# Reshaping a minibinder against an Aeromonas double zinc ribbon protein

The starting design is a 91-residue minibinder that lays two helices against its target, a double zinc ribbon domain-containing protein from Aeromonas.

Target: MDLTDTLLTLAGLITAGLILRNRALGQPDWEALPTLPEYLARHPDCVTGDDENARCHACGSDKVVFHPLTGVGDYRLRHTCLACGKILFRSRAIL

Starting design: SPNAIELIKTIEQMKQYDKIDEILETLIDQARILIDADAALNGPDSPLNQKLRKILDKLIDARNDVLIEYEKLYKKARKLVAKIKEEAAHN

A model of the two together, with the target as the first chain:
Amino acid sequence: MDLTDTLLTLAGLITAGLILRNRALGQPDWEALPTLPEYLARHPDCVTGDDENARCHACGSDKVVFHPLTGVGDYRLRHTCLACGKILFRSRAIL
Amino acid sequence: SPNAIELIKTIEQMKQYDKIDEILETLIDQARILIDADAALNGPDSPLNQKLRKILDKLIDARNDVLIEYEKLYKKARKLVAKIKEEAAHN
């Protein structure tokens, strides 16, 4: 077993541990995201024709989608730009 | 009702896309850390770094496709719930 294989194995284990911890503590990160009205107050030029969506302030793309934080049934939605990957704002599901 | 059956199917599809998204997000996060570790050890222009960056791009593209499909299913589910509520109000 060479040094590269050992380092990749350790990096993978540390990464998995950090990812699991971050997912368990995701509520504060979600609450730190602006709501859509707060986001648009900071970025008025990101208004679109869809009153539930906005343009990305970083790259200008209107390809912004939402996804529940932890899966089906979670009311906490994140809105993410597909062009640059930035997480922009939060909302609450009405499902 | 037909709408209730379709809703159940839609939710099951959403659960599968959730599982795929979780795996892709984990792999993307791991790829970023490995790219940084390799750059520190072998330089940012190493052959391994170049391959890892190409793999990362493909993972991101795949995840974007998953997120797009998930949003479509979510909107479909919202419409089905509205139809089921309408049916219940008339019964």

The binder's first helix runs from the target's Gly71–Val72 loop to a target helix bearing Thr15, Ile19 and Arg23. Its second helix crosses the target's Val65–Pro68 strand and reaches target Leu82 and Leu95. All structures and binding effects here come from computation, not measurement.

## 1. Thr26→Tyr and Arg78→Tyr

Binder Thr26 rests on target Ile19, and binder Arg78 forms a salt bridge with target Glu52. What happens when both become tyrosine?

Predicted binding is reduced, and no reliable bound arrangement emerges. Crowding near target Ile19 is one possible cause, but the two substitutions cannot be judged separately.

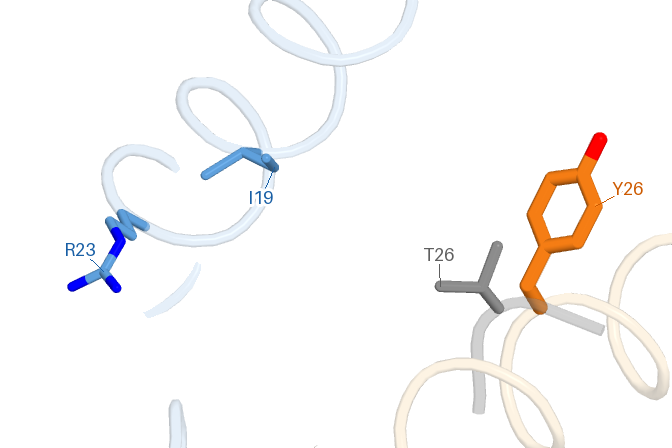
Thr26→Tyr beside target Ile19 and Arg23, with the old side chain gray, the new one orange and target residues blue. Here and below, any dashes link polar atoms that lie close in one sampled model; the description keeps to bonds found in a majority of the models.

## 2. Glu25→Met and Leu41→Asn

Binder Glu25 pairs with target Arg23 and Arg78, while binder Leu41 has no lasting target contact. How do methionine and asparagine fare?

The design comes out behind the start in the prediction, and its placement is uncertain. Methionine cannot form salt bridges and asparagine suits helices less than leucine, so either could contribute.

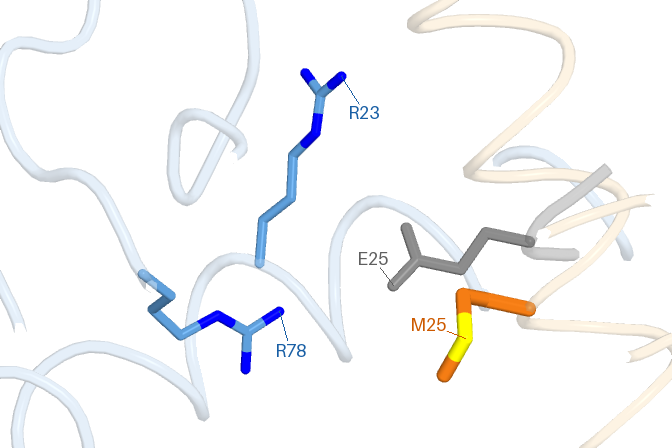
Glu25→Met beside target Arg23 and Arg78.

## 3. Met14→Tyr and Gln30→Asn

Binder Met14 lies against target Val72, and binder Gln30 against target Thr15. What follows from an aromatic ring at the first site and a shorter amide at the second?

This is a poorer predicted binder, with no dependable model of its contacts. The rigid ring may fit less easily than flexible methionine, or asparagine may weaken the helix.

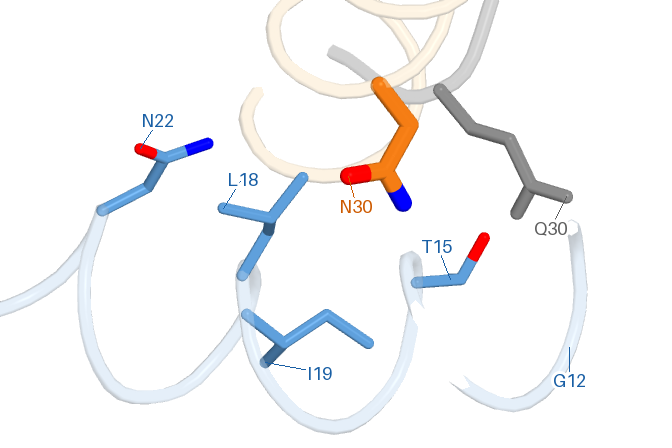
Gln30→Asn with target Thr15, Leu18 and Ile19.

## 4. Glu25→Gln

Glutamine has glutamate's shape without its charge. Does it matter if binder Glu25 gives up its salt bridges to target Arg23 and Arg78?

Predicted binding is essentially unchanged, and the start remains the best design so far. Gln25 finds no regular partner, which suggests the bridges add little, as is common for charges exposed to water.

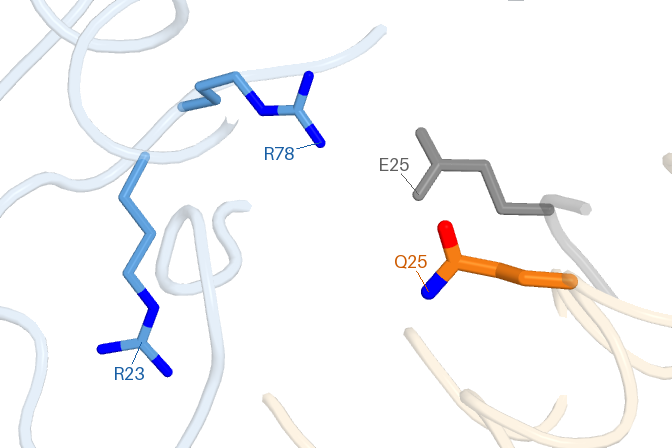
Glu25→Gln beside target Arg23 and Arg78.

## 5. Tyr70→His

Binder Tyr70 touches target His67, Pro68 and Val72. What does a smaller ring do here?

Predicted binding is improved, and the substitution is carried forward. His70 keeps only the contact with target Pro68, which binder Tyr74 now reaches too. The smaller ring may let the second helix settle more comfortably on the strand.

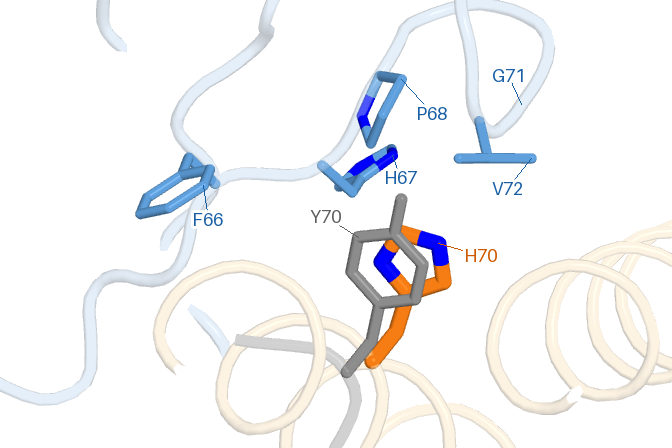
Tyr70→His among target His67, Pro68 and Val72.

## 6. Glu25→Gln and Arg78→Glu

In the best design so far, binder Glu25 has no steady partner, while binder Arg78 still pairs with target Glu52. What comes of neutralizing the first and reversing the charge of the second?

The calculation favors this design, and both substitutions are kept. Gln25 lies against target Arg23 and Glu78 against target Leu95. Binder Thr26 gains a hydrogen bond to target Arg23, and binder Asp29 a contact with target Ile19. Design 4 hints that Glu78 matters more, but it lacks His70, so the credit stays with the pair.

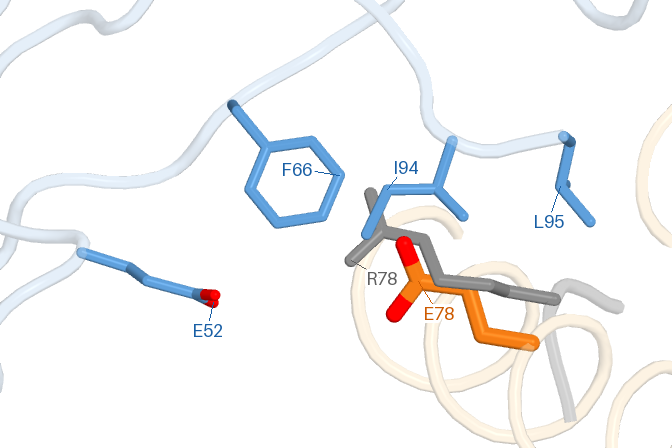
Arg78→Glu with target Glu52, Phe66, Ile94 and Leu95.

## 7. Asp21→Arg

Binder Asp21 only grazes target His67. How does a long, positive side chain compare?

It is disfavored by the calculation, so Asp21 stays. Arg21 presses against target His67 and hydrogen-bonds to it, but binder Glu22 loses a backbone hydrogen bond to target Arg23, and binder Gln30 leaves target Ile19. The local gain may come at the expense of the first helix's overall fit.

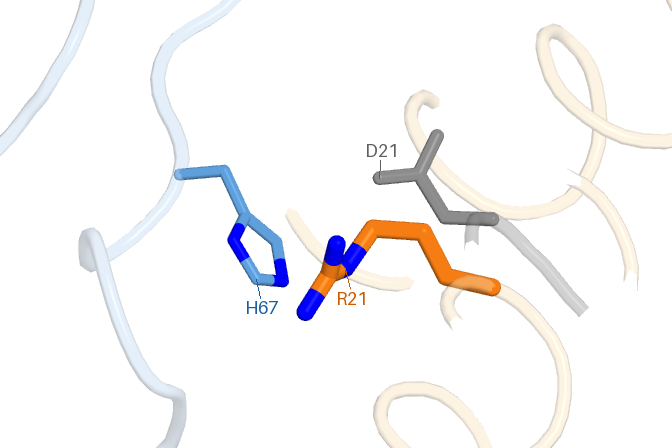
Asp21→Arg beside target His67.

## 8. Gln30→Ile and Lys54→Ala

Binder Gln30 sits against target Ile19, and binder Lys54 makes no persistent contact. What is the effect of making both nonpolar?

The result is a better predicted binder and becomes the best design so far. Ile30 merely brushes target Ile19 and Ala54 has no steady partner, so the contacts do not explain the gain.

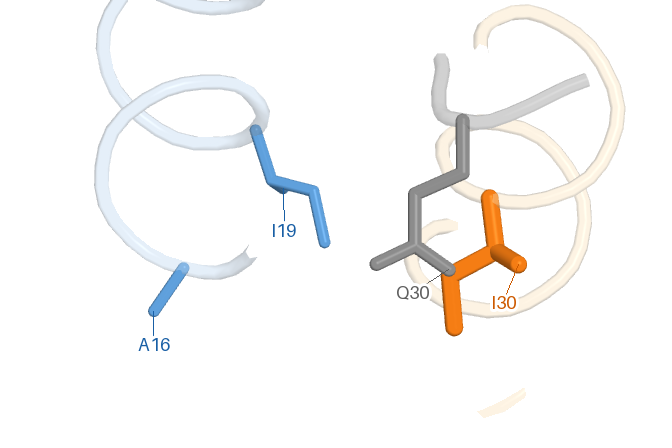
Gln30→Ile beside target Ala16 and Ile19.

## 9. Tyr74→Trp

Binder Tyr74 nestles among target Phe66, Pro68, Leu77 and Leu95. How does this hydrophobic patch take a larger ring?

Tryptophan comes out behind in the prediction and is dropped. It keeps all those neighbors and adds target Ala93, so lost contacts are not the explanation. Its bulk may fit the patch less well.

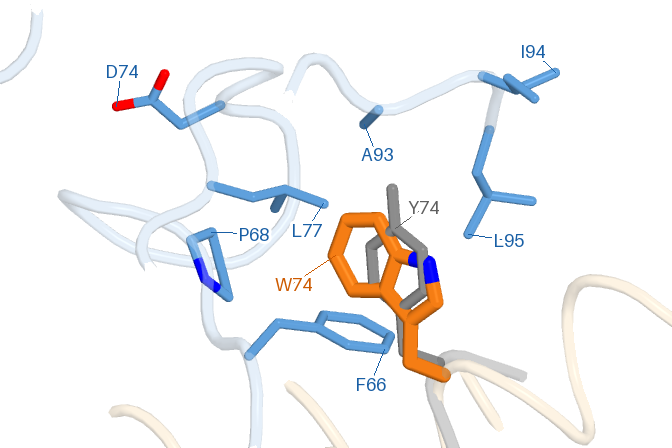
Tyr74→Trp among target Phe66, Pro68, Leu77, Ala93 and Leu95.

## 10. Asp29→Gly

Binder Asp29 touches target Ile19 and forms a salt bridge with target Arg23. What if its side chain is removed?

Predicted binding stays about level, and Asp29 is retained. Gly29 makes no lasting contact, so this salt bridge appears dispensable, like those in design 4.

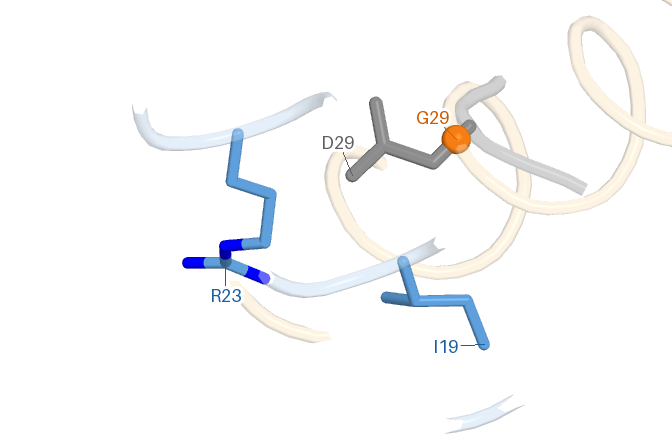
Asp29→Gly beside target Ile19 and Arg23.

## 11. Glu71→Asn

Binder Glu71 lies across target Val65 and Phe66 and hydrogen-bonds to the latter's backbone. How does a shorter, neutral side chain perform?

Predicted binding is sharply reduced, so Glu71 stays. Asn71 touches the same residues but lacks the hydrogen bond, and a new one between binder Asp18 and target His67 does not compensate. Glutamate probably has the reach and charge to satisfy a backbone NH on the strand.

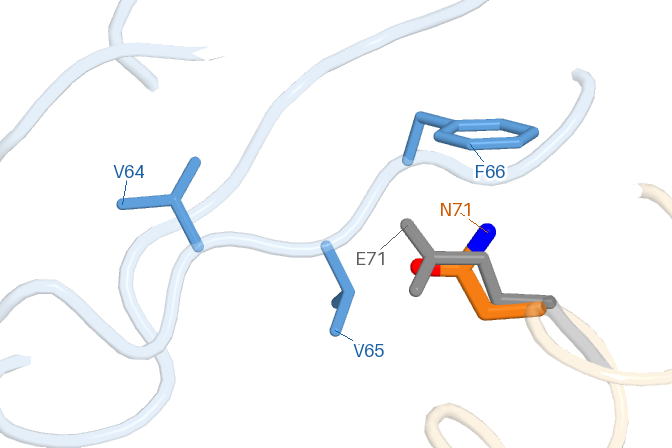
Glu71→Asn beside target Val64, Val65 and Phe66.

## 12. Thr26→Ile

Binder Thr26 hydrogen-bonds to target Arg23. What changes with isoleucine, which is also branched but has no hydroxyl?

The prediction hardly moves, and Thr26 is kept. Ile26 just skims target Arg23, and binder Ile33 loses touch with target Leu18. Neither that contact nor the hydrogen bond seems essential.

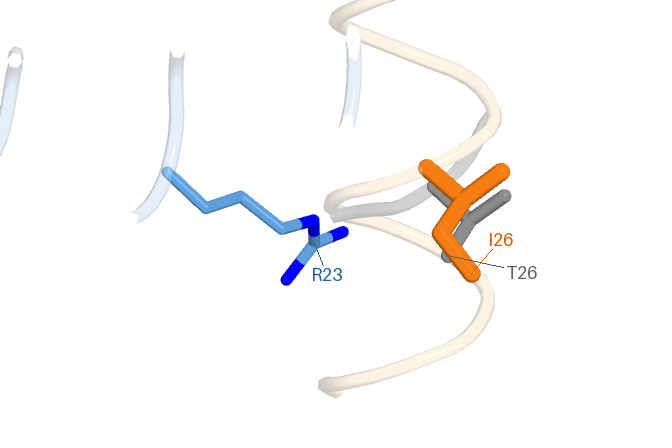
Thr26→Ile beside target Arg23.

## 13. Met14→Asp

Binder Met14 leans on Val72 in the target's loop. What does aspartate do in its place?

It gives a far poorer predicted binder, which cannot be placed on the target with confidence. A short, charged group is costly to shield from water and probably cannot replace methionine's hydrophobic contact. Met14 stays.

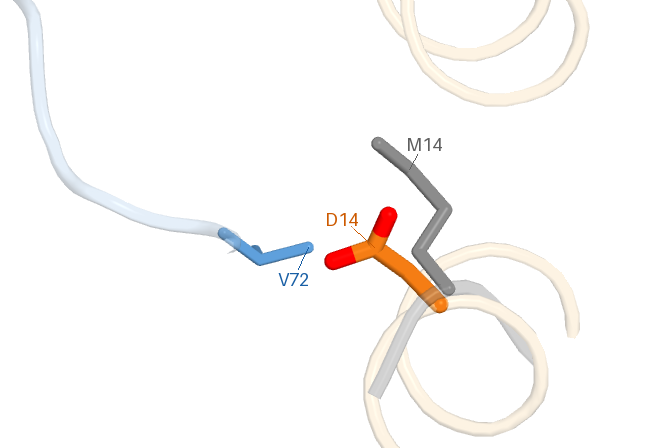
Met14→Asp beside target Val72, with the variant laid onto the earlier design's pose.

## 14. Asn64→Val and Glu71→Val

Binder Asn64 and Glu71 touch target Leu82 and Phe66, respectively, and hydrogen-bond to their backbones. How does valine suit these sites with hydrophobic neighbors?

The calculation strongly disfavors the pair, which is discarded, and yields no trustworthy pose. Valine's side chain can make neither hydrogen bond. Design 11 suggests that losing Glu71 could suffice, leaving the importance of Asn64 unresolved.

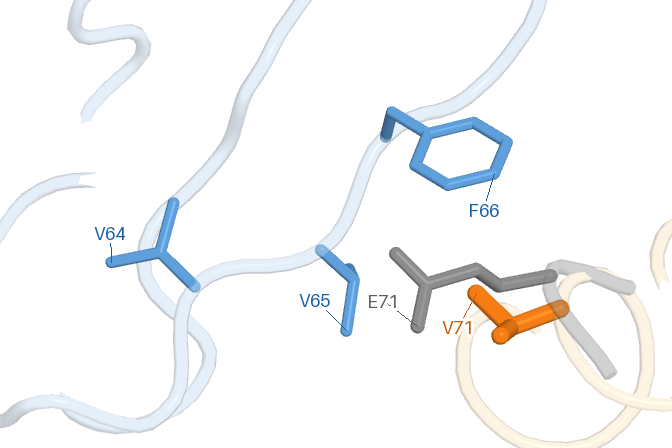
Glu71→Val beside target Val64, Val65 and Phe66.

## 15. Lys15→Met and Leu67→His

Binder Lys15 lightly touches target Val72, while binder Leu67 rests on target His67. What results from making the first nonpolar and the second polar?

Predicted binding is reduced, and neither substitution is adopted. Both new residues keep the old contacts, which leaves the cause unclear. Burying a polar ring in place of leucine may carry a cost, but Met15 could also contribute.

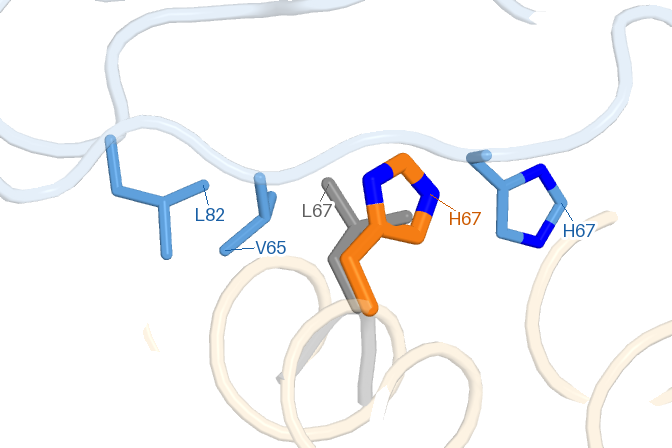
Binder Leu67→His among target Val65, His67 and Leu82.

## 16. Tyr74→Trp and Lys75→Leu

Binder Tyr74 occupies the patch formed by target Phe66, Pro68, Leu77 and Leu95, and binder Lys75 also touches that phenylalanine. How does tryptophan fare with a leucine next to it?

This design comes out far behind the best design so far in the prediction. Leu75 still meets target Phe66, and Trp74 reaches target Ala93, but both Trp74 and binder Ala77 lack contact with target Leu95. Since tryptophan alone costs less, Leu75 appears to add harm in this pairing, perhaps by loosening the hold on target Leu95.

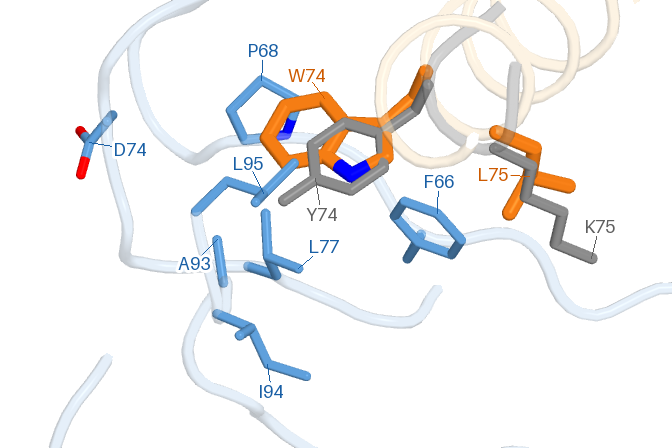
Tyr74→Trp and Lys75→Leu among target Phe66, Pro68, Leu77, Ala93 and Leu95.

## 17. Gln25→Ala and Ala77→Thr

Binder Gln25 now only grazes target Arg23, and binder Ala77 sits against target Leu95. What happens when the first shrinks and the second grows?

Predicted binding falls steeply, and both substitutions are dropped. Ala25 has no steady partner, Thr77 scarcely meets target Leu95, and binder Thr26 loses its hydrogen bond to target Arg23. That bond seems expendable in design 12, so disturbed packing at target Leu95 is a plausible cause, though neither substitution is tested alone.

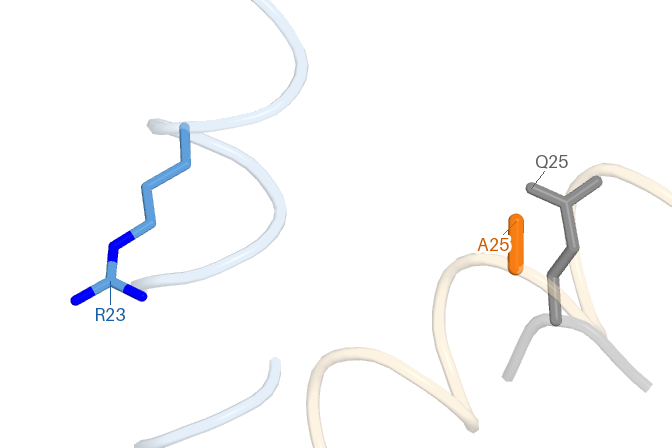
Gln25→Ala beside target Arg23.

## What this target wants from a binder

The best design overall is design 8, a far better predicted binder than the start, with a confidently modelled interface. It carries Glu25→Gln, Gln30→Ile, Lys54→Ala, Tyr70→His and Arg78→Glu.

Final design: SPNAIELIKTIEQMKQYDKIDEILQTLIDIARILIDADAALNGPDSPLNQKLRAILDKLIDARNDVLIEHEKLYKKAEKLVAKIKEEAAHN

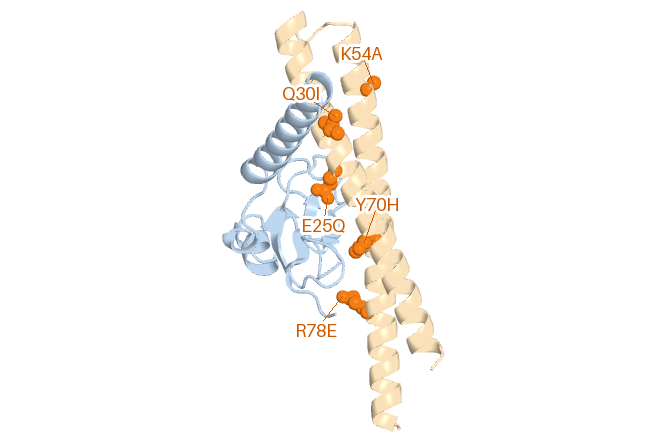
The final complex, with the target pale blue, the binder pale orange and side chains that differ from the start as orange spheres.

The predictions favor a close fit along the target's Val65–Pro68 strand. On the binder's second helix, that means glutamate at 71 to reach the backbone of target Phe66, histidine over tyrosine at 70, and tyrosine over tryptophan at 74. On the first helix, they favor a hydrophobic methionine at 14 against target Val72. Paired substitutions give weaker support for keeping binder Asn64, Leu67, Lys75 and the small Ala77 beside target Leu95.

Polar contacts from binder positions 25, 26 and 29 to target Arg23 can each be given up at little predicted cost. Binder Gln25 with Glu78, and Ile30 with Ala54, are favored as pairs. The predictions argue against aspartate at binder position 14, a shorter side chain at 71, and arginine at 21 or tryptophan at 74, even though those larger residues make new contacts.